The target is a DUF4221 domain-containing protein from Cyclobacteriaceae.

Target sequence: MKQFFYAFIFLLLVACGPGNSTDEKAIDTDLNFTLDTLLIDPVDEFLYLNAGLRVAALDEKNQYLYNFNPNDYTLEKIDLDKGILAEKLPFEKEGPDGVGEMVFGMNLISSNSIAFMGYMNVRLFGLEGDKRSEFTFNDRAFGGDKLEQSENFQFLNNQMVDFHTMIGLIRDGRKKTYALGILKTDTQTLTKIPLPFKALENFRFKLSSPSRIQMSFPTVTISKHQKSYIISNDISNKILLYDNDSLFQIEYQSKLTADKKTGKYNQEFENEEAFKQTSLDMRREINFMAPLWDEEKQLFYRFSHKIIKIGKDVENYQDMESAVYLTVFDPDFNVLAESLVEGINTPPGYHFVKDGKIWMYINTQDEMGFVRLTVDVE

Starting minibinder sequence: GEKDLTPTLRPNKDDPLEDVVLAEFPEPLKEAKEFNIVGAGLPVEIPKGTKRVRMRVKGNIIILDFFS

Structure prediction before any mutation:
């Protein structure tokens, strides 16, 4: 059943006149955008920028950003209130207190506890570099639900949400199905919740050569919000909420963009140019990012984007231009507004809400910075 | 606050890859071996003669290199 949007399309105005019904919907809630930039003072250090904050975590109050530097095995603790590197916290690579060689993510569990997400393990640490526990799940020995032979946790989606709970995305490579995995690491008990994500299989691509395989796949995001998990992907505007053992699906119609990708693509390649061209064709379709919560304004924000212009060099992403859109929701995910974001022409990097603004990571001439978007809803 | 003079700073997807040695065998493989790469979600065939598999991650892209 399509979500009834009667509160937002109350008159169901259909006009043949130029822009009447469209203009009325576009101005139901006015959005005004302002941008500013904050540069982080690195205090004579060189911050690790190469991963674009892929392995980073915010504290509960969004004051401190911790960025993992795999070259020297430190956490770079950034004070976002002061705009400065506060300290570098040393960790060991190997040994009894080692974080390990494969660090694909991290989460703060508390103000002084951090989880490092490895390939098939999770390691909990104090911020002084002391290892407190480790859970390894490569032997697949779980209570509760079974992890079938063709099912695997996708290592880029694993995260610790408390001292004893890992969540992740499980994909069945044979059935081409997806589930939310909730793993109690203290009891080694798995709960699987089926997700309606089969359409993601149409957007997985593989480039093969004798000595190399390259694969790309849709982004799925799982985030904790209060007592719920918000689950989304970049293929469609669909949002899933897992709350109190129940999975709810939120559907809405995008007004300025398509609701989902509809392209049909070859998915296996041996020709690099064909692979690159298909990847560009897919990126010309709409791409949805995960919702963000603004605690101060009690709103959700969601970016979406698509390529609208390609420069002279199709292999240089810096020559590409994107249209970037913002959807604003109330706490119940009712759409309040949807607008093109003028002044932004590339997909947002790592981004979060702080001080009533959306902060978007940038690397400017090898310095860490944030473009901050203020959204005024009138 | 407009930043259109620098809004095209290097996208995070194009940052250099982080290298990880995923597997190293005591001897080069005598026959092709199916390997289950959890992040890829599908079995991947490691070619005969491979001694080392390097994995690189770039955004939503996984690259496996096979070395003899």
């Amino acid at each position: 059943m399509k979500q009834f949007f009667y509160a937002f399309i109350f008159l169901l105005l259909v006009a043949c006149g130029p822009g009447n019904s469209t203009d009325e919907k576009a101005i139901d809630t006015d959005l005004n955008f302002t941008l500013d930039t904050l540069l982080i003072d690195p205090v004579d250090e060189f911050l690790y920028l190469n991963a674009g904050l892929r392995v980073a975590a915010l504290d509960e109050k969004n004051q401190y950003l911790y960025n993992f530097n795999p070259n020297d095995y430190t956490l770079e603790k950034i004070d976002l209130d002061k705009g400065i590197l506060a300290e570098k916290l040393p960790f060991e690579k190997e040994g009894p207190d080692g974080v390990g060689e494969m660090v694909f993510g991290m989460n703060l569990i508390s103000s002084n506890s951090i989880a490092f997400m490895g390939y098939m393990n999770v390691r909990l640490f104090g911020l002084e570099g002391d290892k407190r526990s480790e859970f390894t799940f490569n032997d697949r020995a779980f209570g509760g639900d079974k992890l079938e032979q063709s099912e695997n946790f996708q290592f880029l989606n694993n995260q610790m949400v408390d001292f004893h709970t890992m969540i992740g995305l499980i994909r069945d490579g044979r059935k081409k199905t997806y589930a939310l995995g909730i793993l109690k690491t203290d009891t080694q008990t798995l709960t699987k919740i089926p997700l309606p994500f089969k359409a993601l299989e149409n957007f997985r691509f593989k480039l093969s050569s004798p000595s190399r395989i390259q694969m790309s796949f849709p982004t799925v995001t799982i985030s904790k919000h209060q007592k719920s998990y918000i689950i989304s992907n970049d293929i469609s505007n669909k949002i899933l909420l897992y709350d109190n053992d129940s999975l709810f699906q939120i559907e809405y119609q995008s007004k300025l963009t398509a609701d989902k990708k509809t392209g049909k693509y070859n998915q296996e390649f041996e020709n690099e140019e064909a692979f690159k061209q298909t990847s560009l064709d897919m990126r010309r379709e709409i791409n949805f990012m995960a919702p963000l919560w603004d605690e101060e304004k009690q709103l959700f924000y969601r970016f979406s984007h698509k390529i609208i212009k390609i420069g002279k060099d199709v292999e240089n992403y810096q020559d590409m231009e994107s249209a970037v859109y913002l959807t604003v929701f109330d706490p119940d995910f009712n759409v309040l507004a949807e607008s093109l974001v003028e002044g932004i022409n590339t997909p947002p990097g790592y981004h979060f809400v702080k001080d009533g603004k959306i902060w978007m990571y940038i690397n400017t001439q090898d310095e860490m910075g944030f473009v901050r978007l203020t959204v005024d809803v009138e | 606050g407009e930043k259109d003079l620098t809004p095209t700073l290097r996208p995070n997807k194009d940052d250099p890859l982080e290298d990880v040695v995923l597997a190293e065998f005591p001897e080069p493989l005598k026959e092709a071996k199916e390997f289950n790469i959890v992040g890829a979600g599908l079995p991947v065939e490691i070619p005969k003669g491979t001694k080392r598999v390097r994995m690189r991650v770039k955004g939503n892209i996984i690259i496996l290199d096979f070395f003899s």

All structures and binding effects described here are computed predictions that would need testing at the bench.

The first mutant carries Pro43Val, in the binder's fourth strand, where the proline makes no lasting contact with the target. Bearing this substitution, the binder is predicted to bind more strongly, and it becomes the current lead. Val43 rests against target Gly173 and Arg174, and the pose shifts, bringing binder Leu9 onto target Met102 and Tyr119. Valine suits a strand much better than proline, so the gain may reflect both a more regular backbone and the new packing.

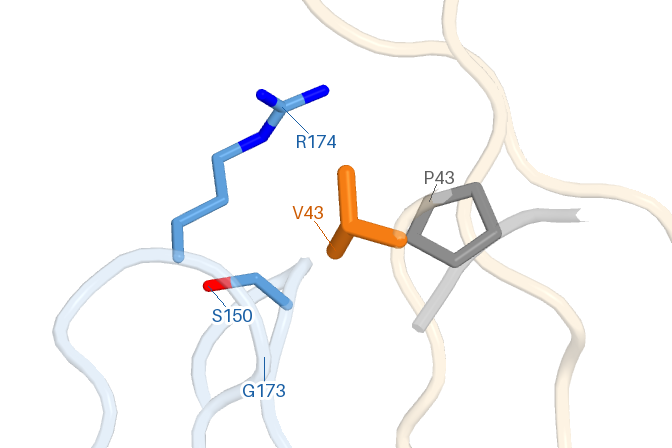
Pro43Val, with the old side chain in gray, the new one in orange, and target Ser150, Gly173 and Arg174 in blue. Here and below, any dashes link polar atoms that lie close in one sampled model; a bond that most other predictions lack is treated as absent in the text.

Asn60Met and Ile61Phe sit where a loop enters the sixth strand. Asn60 lies against target Phe217 and hydrogen-bonds to its backbone, while Ile61 touches target Gln214. Our model estimates that the pair greatly diminishes binding. Phe61 adds target Ser216 and Phe275, but Met60 leaves Phe217 for target Arg283. The lost hydrogen bonds probably outweigh the extra packing, although the two substitutions cannot be separated.

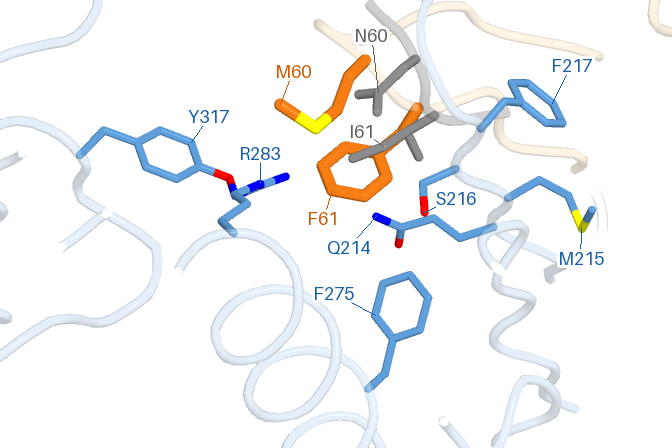
Asn60Met and Ile61Phe, with target residues including Gln214, Ser216, Phe217, Phe275 and Arg283.

The next mutant combines Val21Tyr, in the second strand, with Phe66Ser, in the sixth. Val21 touches target Tyr119, and Phe66 lies across target Ser211, Arg212 and Ile213, pairing its backbone with Ser211. When these substitutions are modeled, the complex is severely destabilized. The binder cannot be placed reliably, so there are no new contacts to read. Losing the Phe66 ring is a plausible cause, but Tyr21 may contribute.

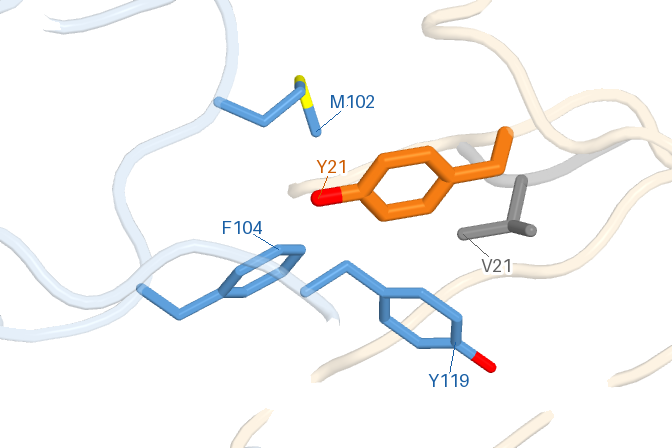
Val21Tyr, superimposed on the current lead's pose, with target Met102, Phe104 and Tyr119.

Leu17Gly removes a loop side chain that leans on target Tyr48. With this substitution, the binder is expected to bind with about the same strength, and the current lead stays. Gly17 makes no persistent contact, and the binder also gives up some packing on target Met102 and a salt bridge to target Arg174. Those contacts apparently add little in this pose.

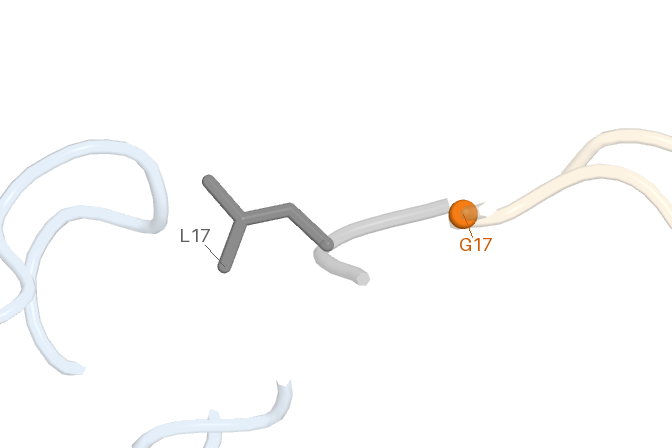
Leu17Gly, with the earlier binder superimposed on the mutant's pose and no target residue near enough to show.

Phe66Thr, on its own, replaces the ring that covers target Ser211, Arg212 and Ile213. The model estimates that it sharply reduces binding. Thr66 keeps the backbone hydrogen bond to Ser211 but loses the packing, and the pose shifts, taking binder Leu9 off target Met102 and Tyr119. Threonine is a good strand residue, so backbone pairing alone seems insufficient here without a large nonpolar side chain.

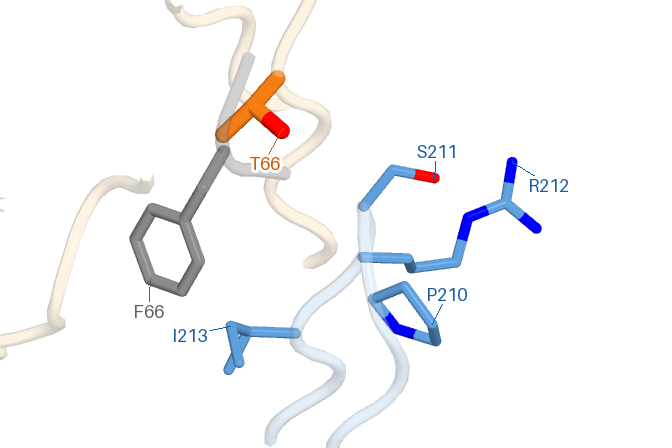
Phe66Thr beside target Pro210, Ser211, Arg212 and Ile213.

Glu2Gln comes together with Leu64Gly. Near the binder's N-terminus, Glu2 forms a salt bridge with target Arg174, and in the sixth strand Leu64 pairs its backbone with target Ile213. When the pair is modeled, the complex is strongly destabilized, and no dependable pose emerges. Glycine may make the pairing strand too flexible, and glutamine cannot keep a salt bridge, so either could be responsible.

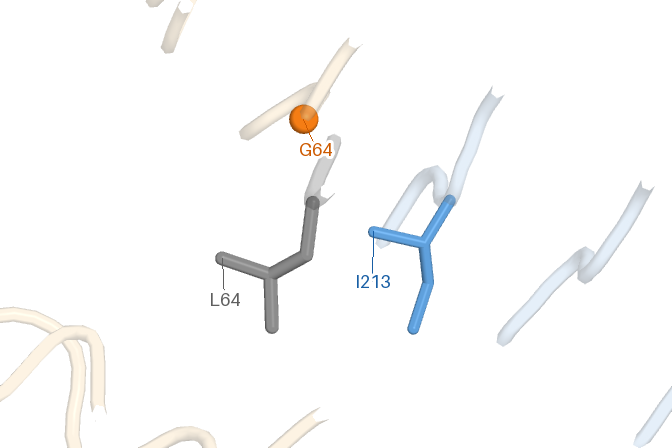
Leu64Gly beside target Ile213.

Leu9Phe and Asn60Asp alter two binder loops. Leu9 sits on a hydrophobic patch formed by target Met102, Phe104 and Tyr119, while Asn60 holds target Phe217. Bearing both substitutions, the binder is predicted to bind less strongly. Phe9 touches the same patch, whereas Asp60 retains only the main-chain pairing with Phe217. Aspartate lacks the amide that lets asparagine donate a hydrogen bond, which makes it the likelier cause, though it is not tested alone.

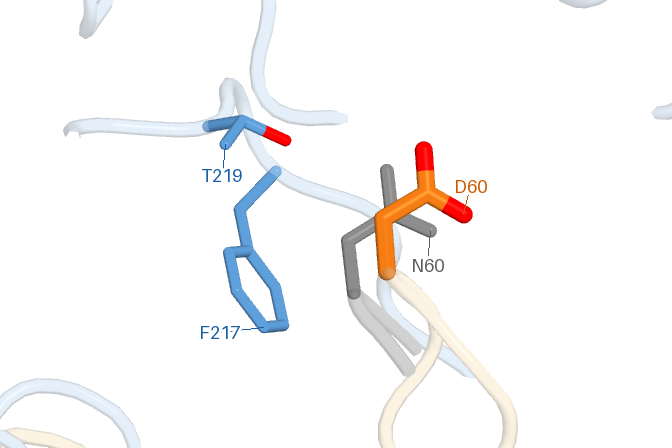
Asn60Asp with target Phe217 and Thr219.

Leu9Trp and Asn60Leu revisit the same leucine on the hydrophobic patch and the same asparagine at target Phe217. Our model estimates a large loss of binding. It settles on no trustworthy pose, so any explanation rests on chemistry alone: tryptophan may be too bulky for the patch, and a leucine side chain cannot hydrogen-bond.

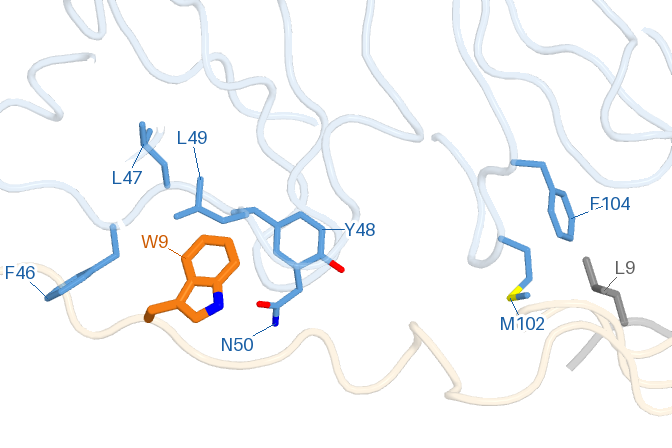
Leu9Trp, superimposed on the current lead's pose, with target residues including Tyr48, Asn50, Met102 and Phe104.

Leu9Pro is paired with Asp19Tyr, in the second strand. Both original residues touch target Met102 and Phe104, and Asp19 also forms a salt bridge with target Arg54. When this mutant is modeled, the complex is stabilized, and both substitutions join Val43 in the current lead. Pro9 keeps the leucine's contacts. Tyr19 spreads over target Arg54, Met102, Phe104 and Leu156 and hydrogen-bonds to the Phe104 backbone. An aromatic ring probably suits this largely nonpolar surface better than a carboxylate, although proline may also help by stiffening its loop.

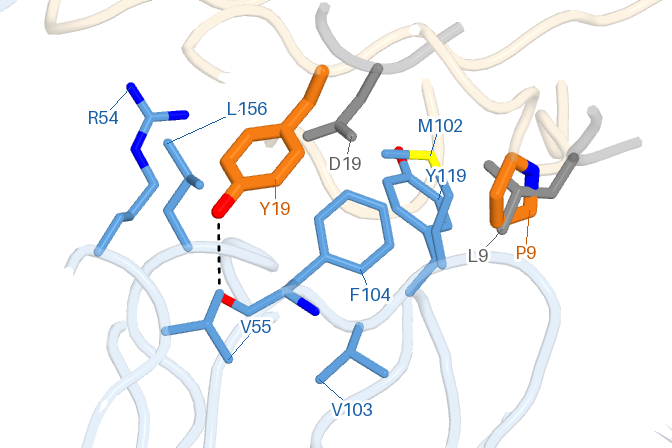
Asp19Tyr and Leu9Pro, with target residues including Arg54, Met102, Phe104, Tyr119 and Leu156.

Pro16Trp replaces a loop proline that rests on target Asn50. Carrying it, the binder is predicted to bind far less strongly. Trp16 finds no stable partner, and the pose shifts, pulling binder Asp4 away from target Arg140 and Gln149. The compact, rigid proline may hold this loop in a shape that fits the target.

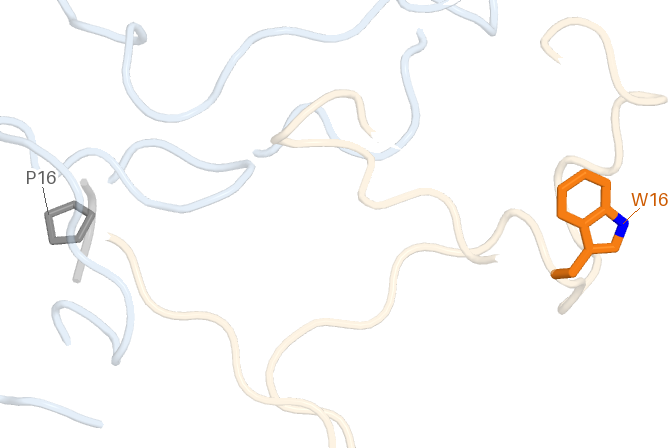
Pro16Trp, with the earlier binder overlaid on the mutant's pose and no target residue within drawing range.

Pro9Asp and Lys13Gly both fall in loops. Pro9 sits on the target's hydrophobic patch, while Lys13 has no regular partner. The model estimates that together they weaken binding greatly. Neither new residue engages the target, and the binder moves, with its Tyr19 losing target Arg54 and Met102. A charge is probably unwelcome on that patch, though glycine could also loosen the loop.

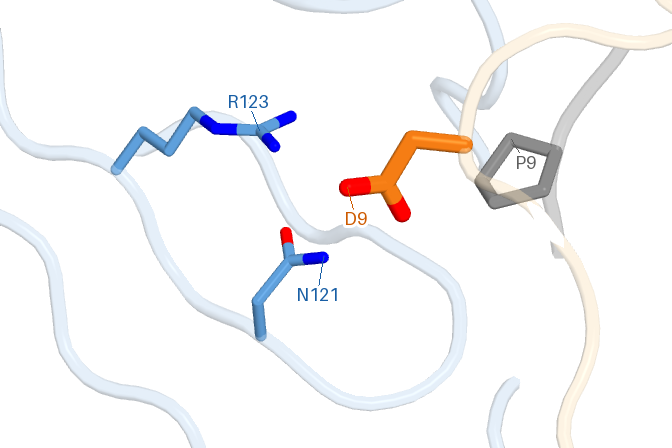
Pro9Asp, with the earlier binder overlaid on the mutant's pose, near target Asn121 and Arg123.

Leu17Phe and Ala40Pro are also loop substitutions. In the current lead, Leu17 touches target Ala51 and Arg54, with a backbone hydrogen bond to the arginine, and the Ala40 backbone bonds to target Gln154. When both are modeled, the complex is destabilized. Phe17 reaches target Tyr48, Val55 and Pro70 but releases Arg54, while Pro40 keeps its bond and adds target Phe155. Elsewhere, binder Pro7 and Pro9 lose target Tyr119 and Phe104, respectively, so the new packing may come at the expense of a better overall fit.

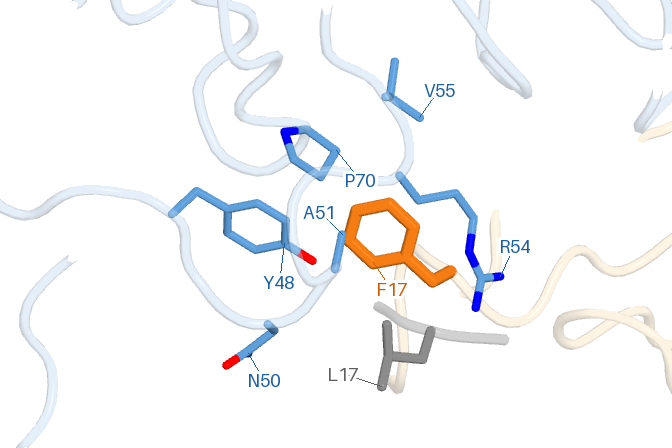
Leu17Phe among target Tyr48, Asn50, Ala51, Arg54, Val55 and Pro70.

Glu18Gln changes a loop residue that only grazes target Arg54, and Ile63Val shortens a sixth-strand side chain lying on target Arg212 and Gln214. With these substitutions, the binder is expected to bind less strongly. Both positions keep their partners, so the local contacts do not explain the result. Binder Pro9 and Tyr19 do lose some packing, which may point to an indirect effect.

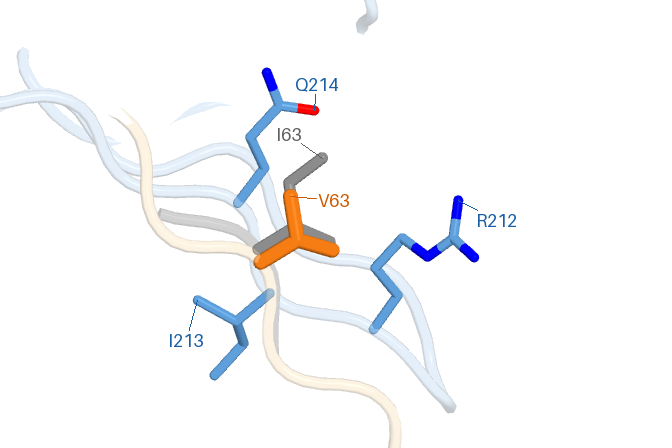
Ile63Val with target Arg212, Ile213 and Gln214.

Lys3Thr, in the first strand, accompanies Pro16Asp. Lys3 just brushes target Gln149, and Pro16 contacts target Asn50. Our model estimates that this combination diminishes binding. Neither new residue holds a contact, and neighboring binder Leu17 comes off target Ala51. Together with Pro16Trp, this suggests that the loop prefers proline, although Thr3 may share the cost.

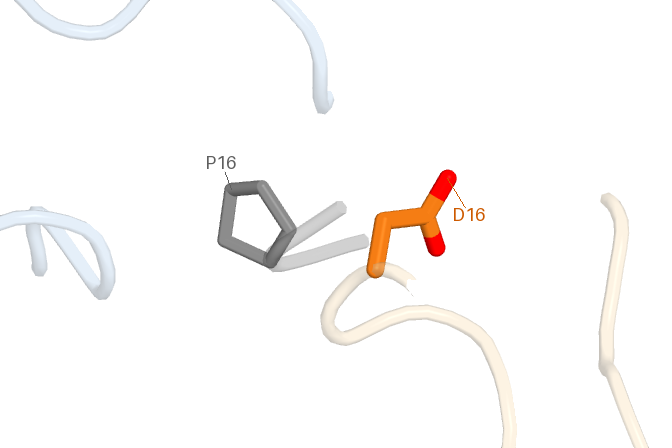
Pro16Asp, with the earlier binder placed on the mutant's pose and no target residue close enough to appear.

Lys3Leu and Val21Phe replace the lysine at the edge of target Gln149 and the second-strand valine on target Tyr119. When they are modeled, the complex is stabilized, and this mutant becomes the current lead. Leu3 remains peripheral, whereas Phe21 spans target Phe104, Tyr119 and Phe155. Filling out that aromatic cluster is the likelier source of the gain, though neither substitution is isolated. The earlier tyrosine at this position came with Phe66Ser, so it is no clear evidence against a ring.

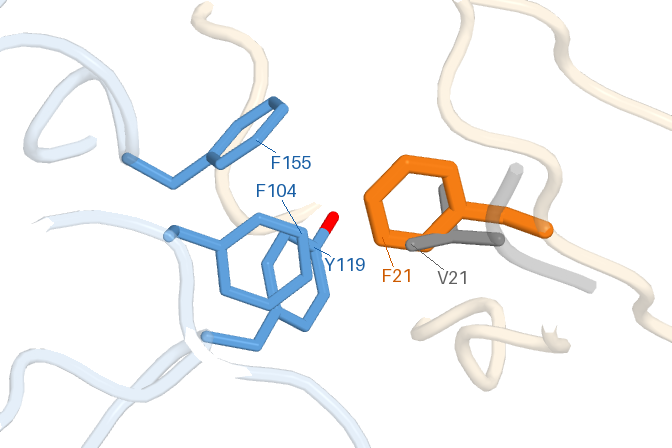
Val21Phe with target Phe104, Tyr119 and Phe155.

Phe21Met exchanges the ring in that cluster, and Leu42Val changes a fourth-strand residue resting on target Met215. Bearing both, the binder is predicted to bind with essentially unchanged strength, and neither is kept. Met21 touches the same aromatic residues, and Val42 retains Met215 while adding target Phe217. Hydrophobic reach may therefore matter more than aromaticity at binder position 21, unless the two substitutions offset each other.

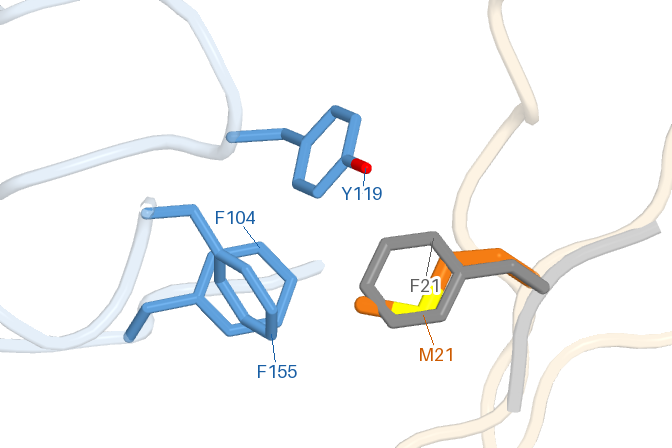
Phe21Met with target Phe104, Tyr119 and Phe155.

The best design of the series carries Lys3Leu, Leu9Pro, Asp19Tyr, Val21Phe and Pro43Val, and its predicted binding is far better than that of the start.

Final sequence: GELDLTPTPRPNKDDPLEYVFLAEFPEPLKEAKEFNIVGAGLVVEIPKGTKRVRMRVKGNIIILDFFS

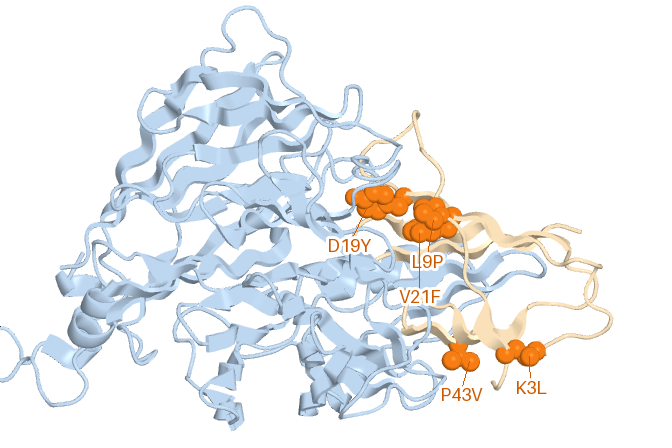
The whole final complex, with the target in pale blue, the binder in pale orange, and side chains that differ from the start as orange spheres.

The predictions favor a binder whose residues 60 to 66 pair, backbone to backbone, with target Ser211 to Phe217. Side chains appear to secure both ends of that stretch: an asparagine at binder position 60 that hydrogen-bonds to Phe217, and a phenylalanine at 66 lying over Ser211 to Ile213. They also favor covering the target's Met102, Phe104, Tyr119, Phe155 and Leu156 with a modest nonpolar residue such as proline at binder position 9, a tyrosine at 19, and a sizeable hydrophobic residue such as phenylalanine or methionine at 21. Valine is preferred to proline in the strand at 43, against target Gly173 and Arg174, while proline is preferred in the loop at 16.

The clearest things to avoid in these models are a small polar residue at binder position 66 and a bulky replacement for Pro16. With less certainty, because they come from paired substitutions, the predictions also disfavor glycine at 64, aspartate or tryptophan at 9, and trading the hydrogen bonds of Asn60 for extra hydrophobic bulk.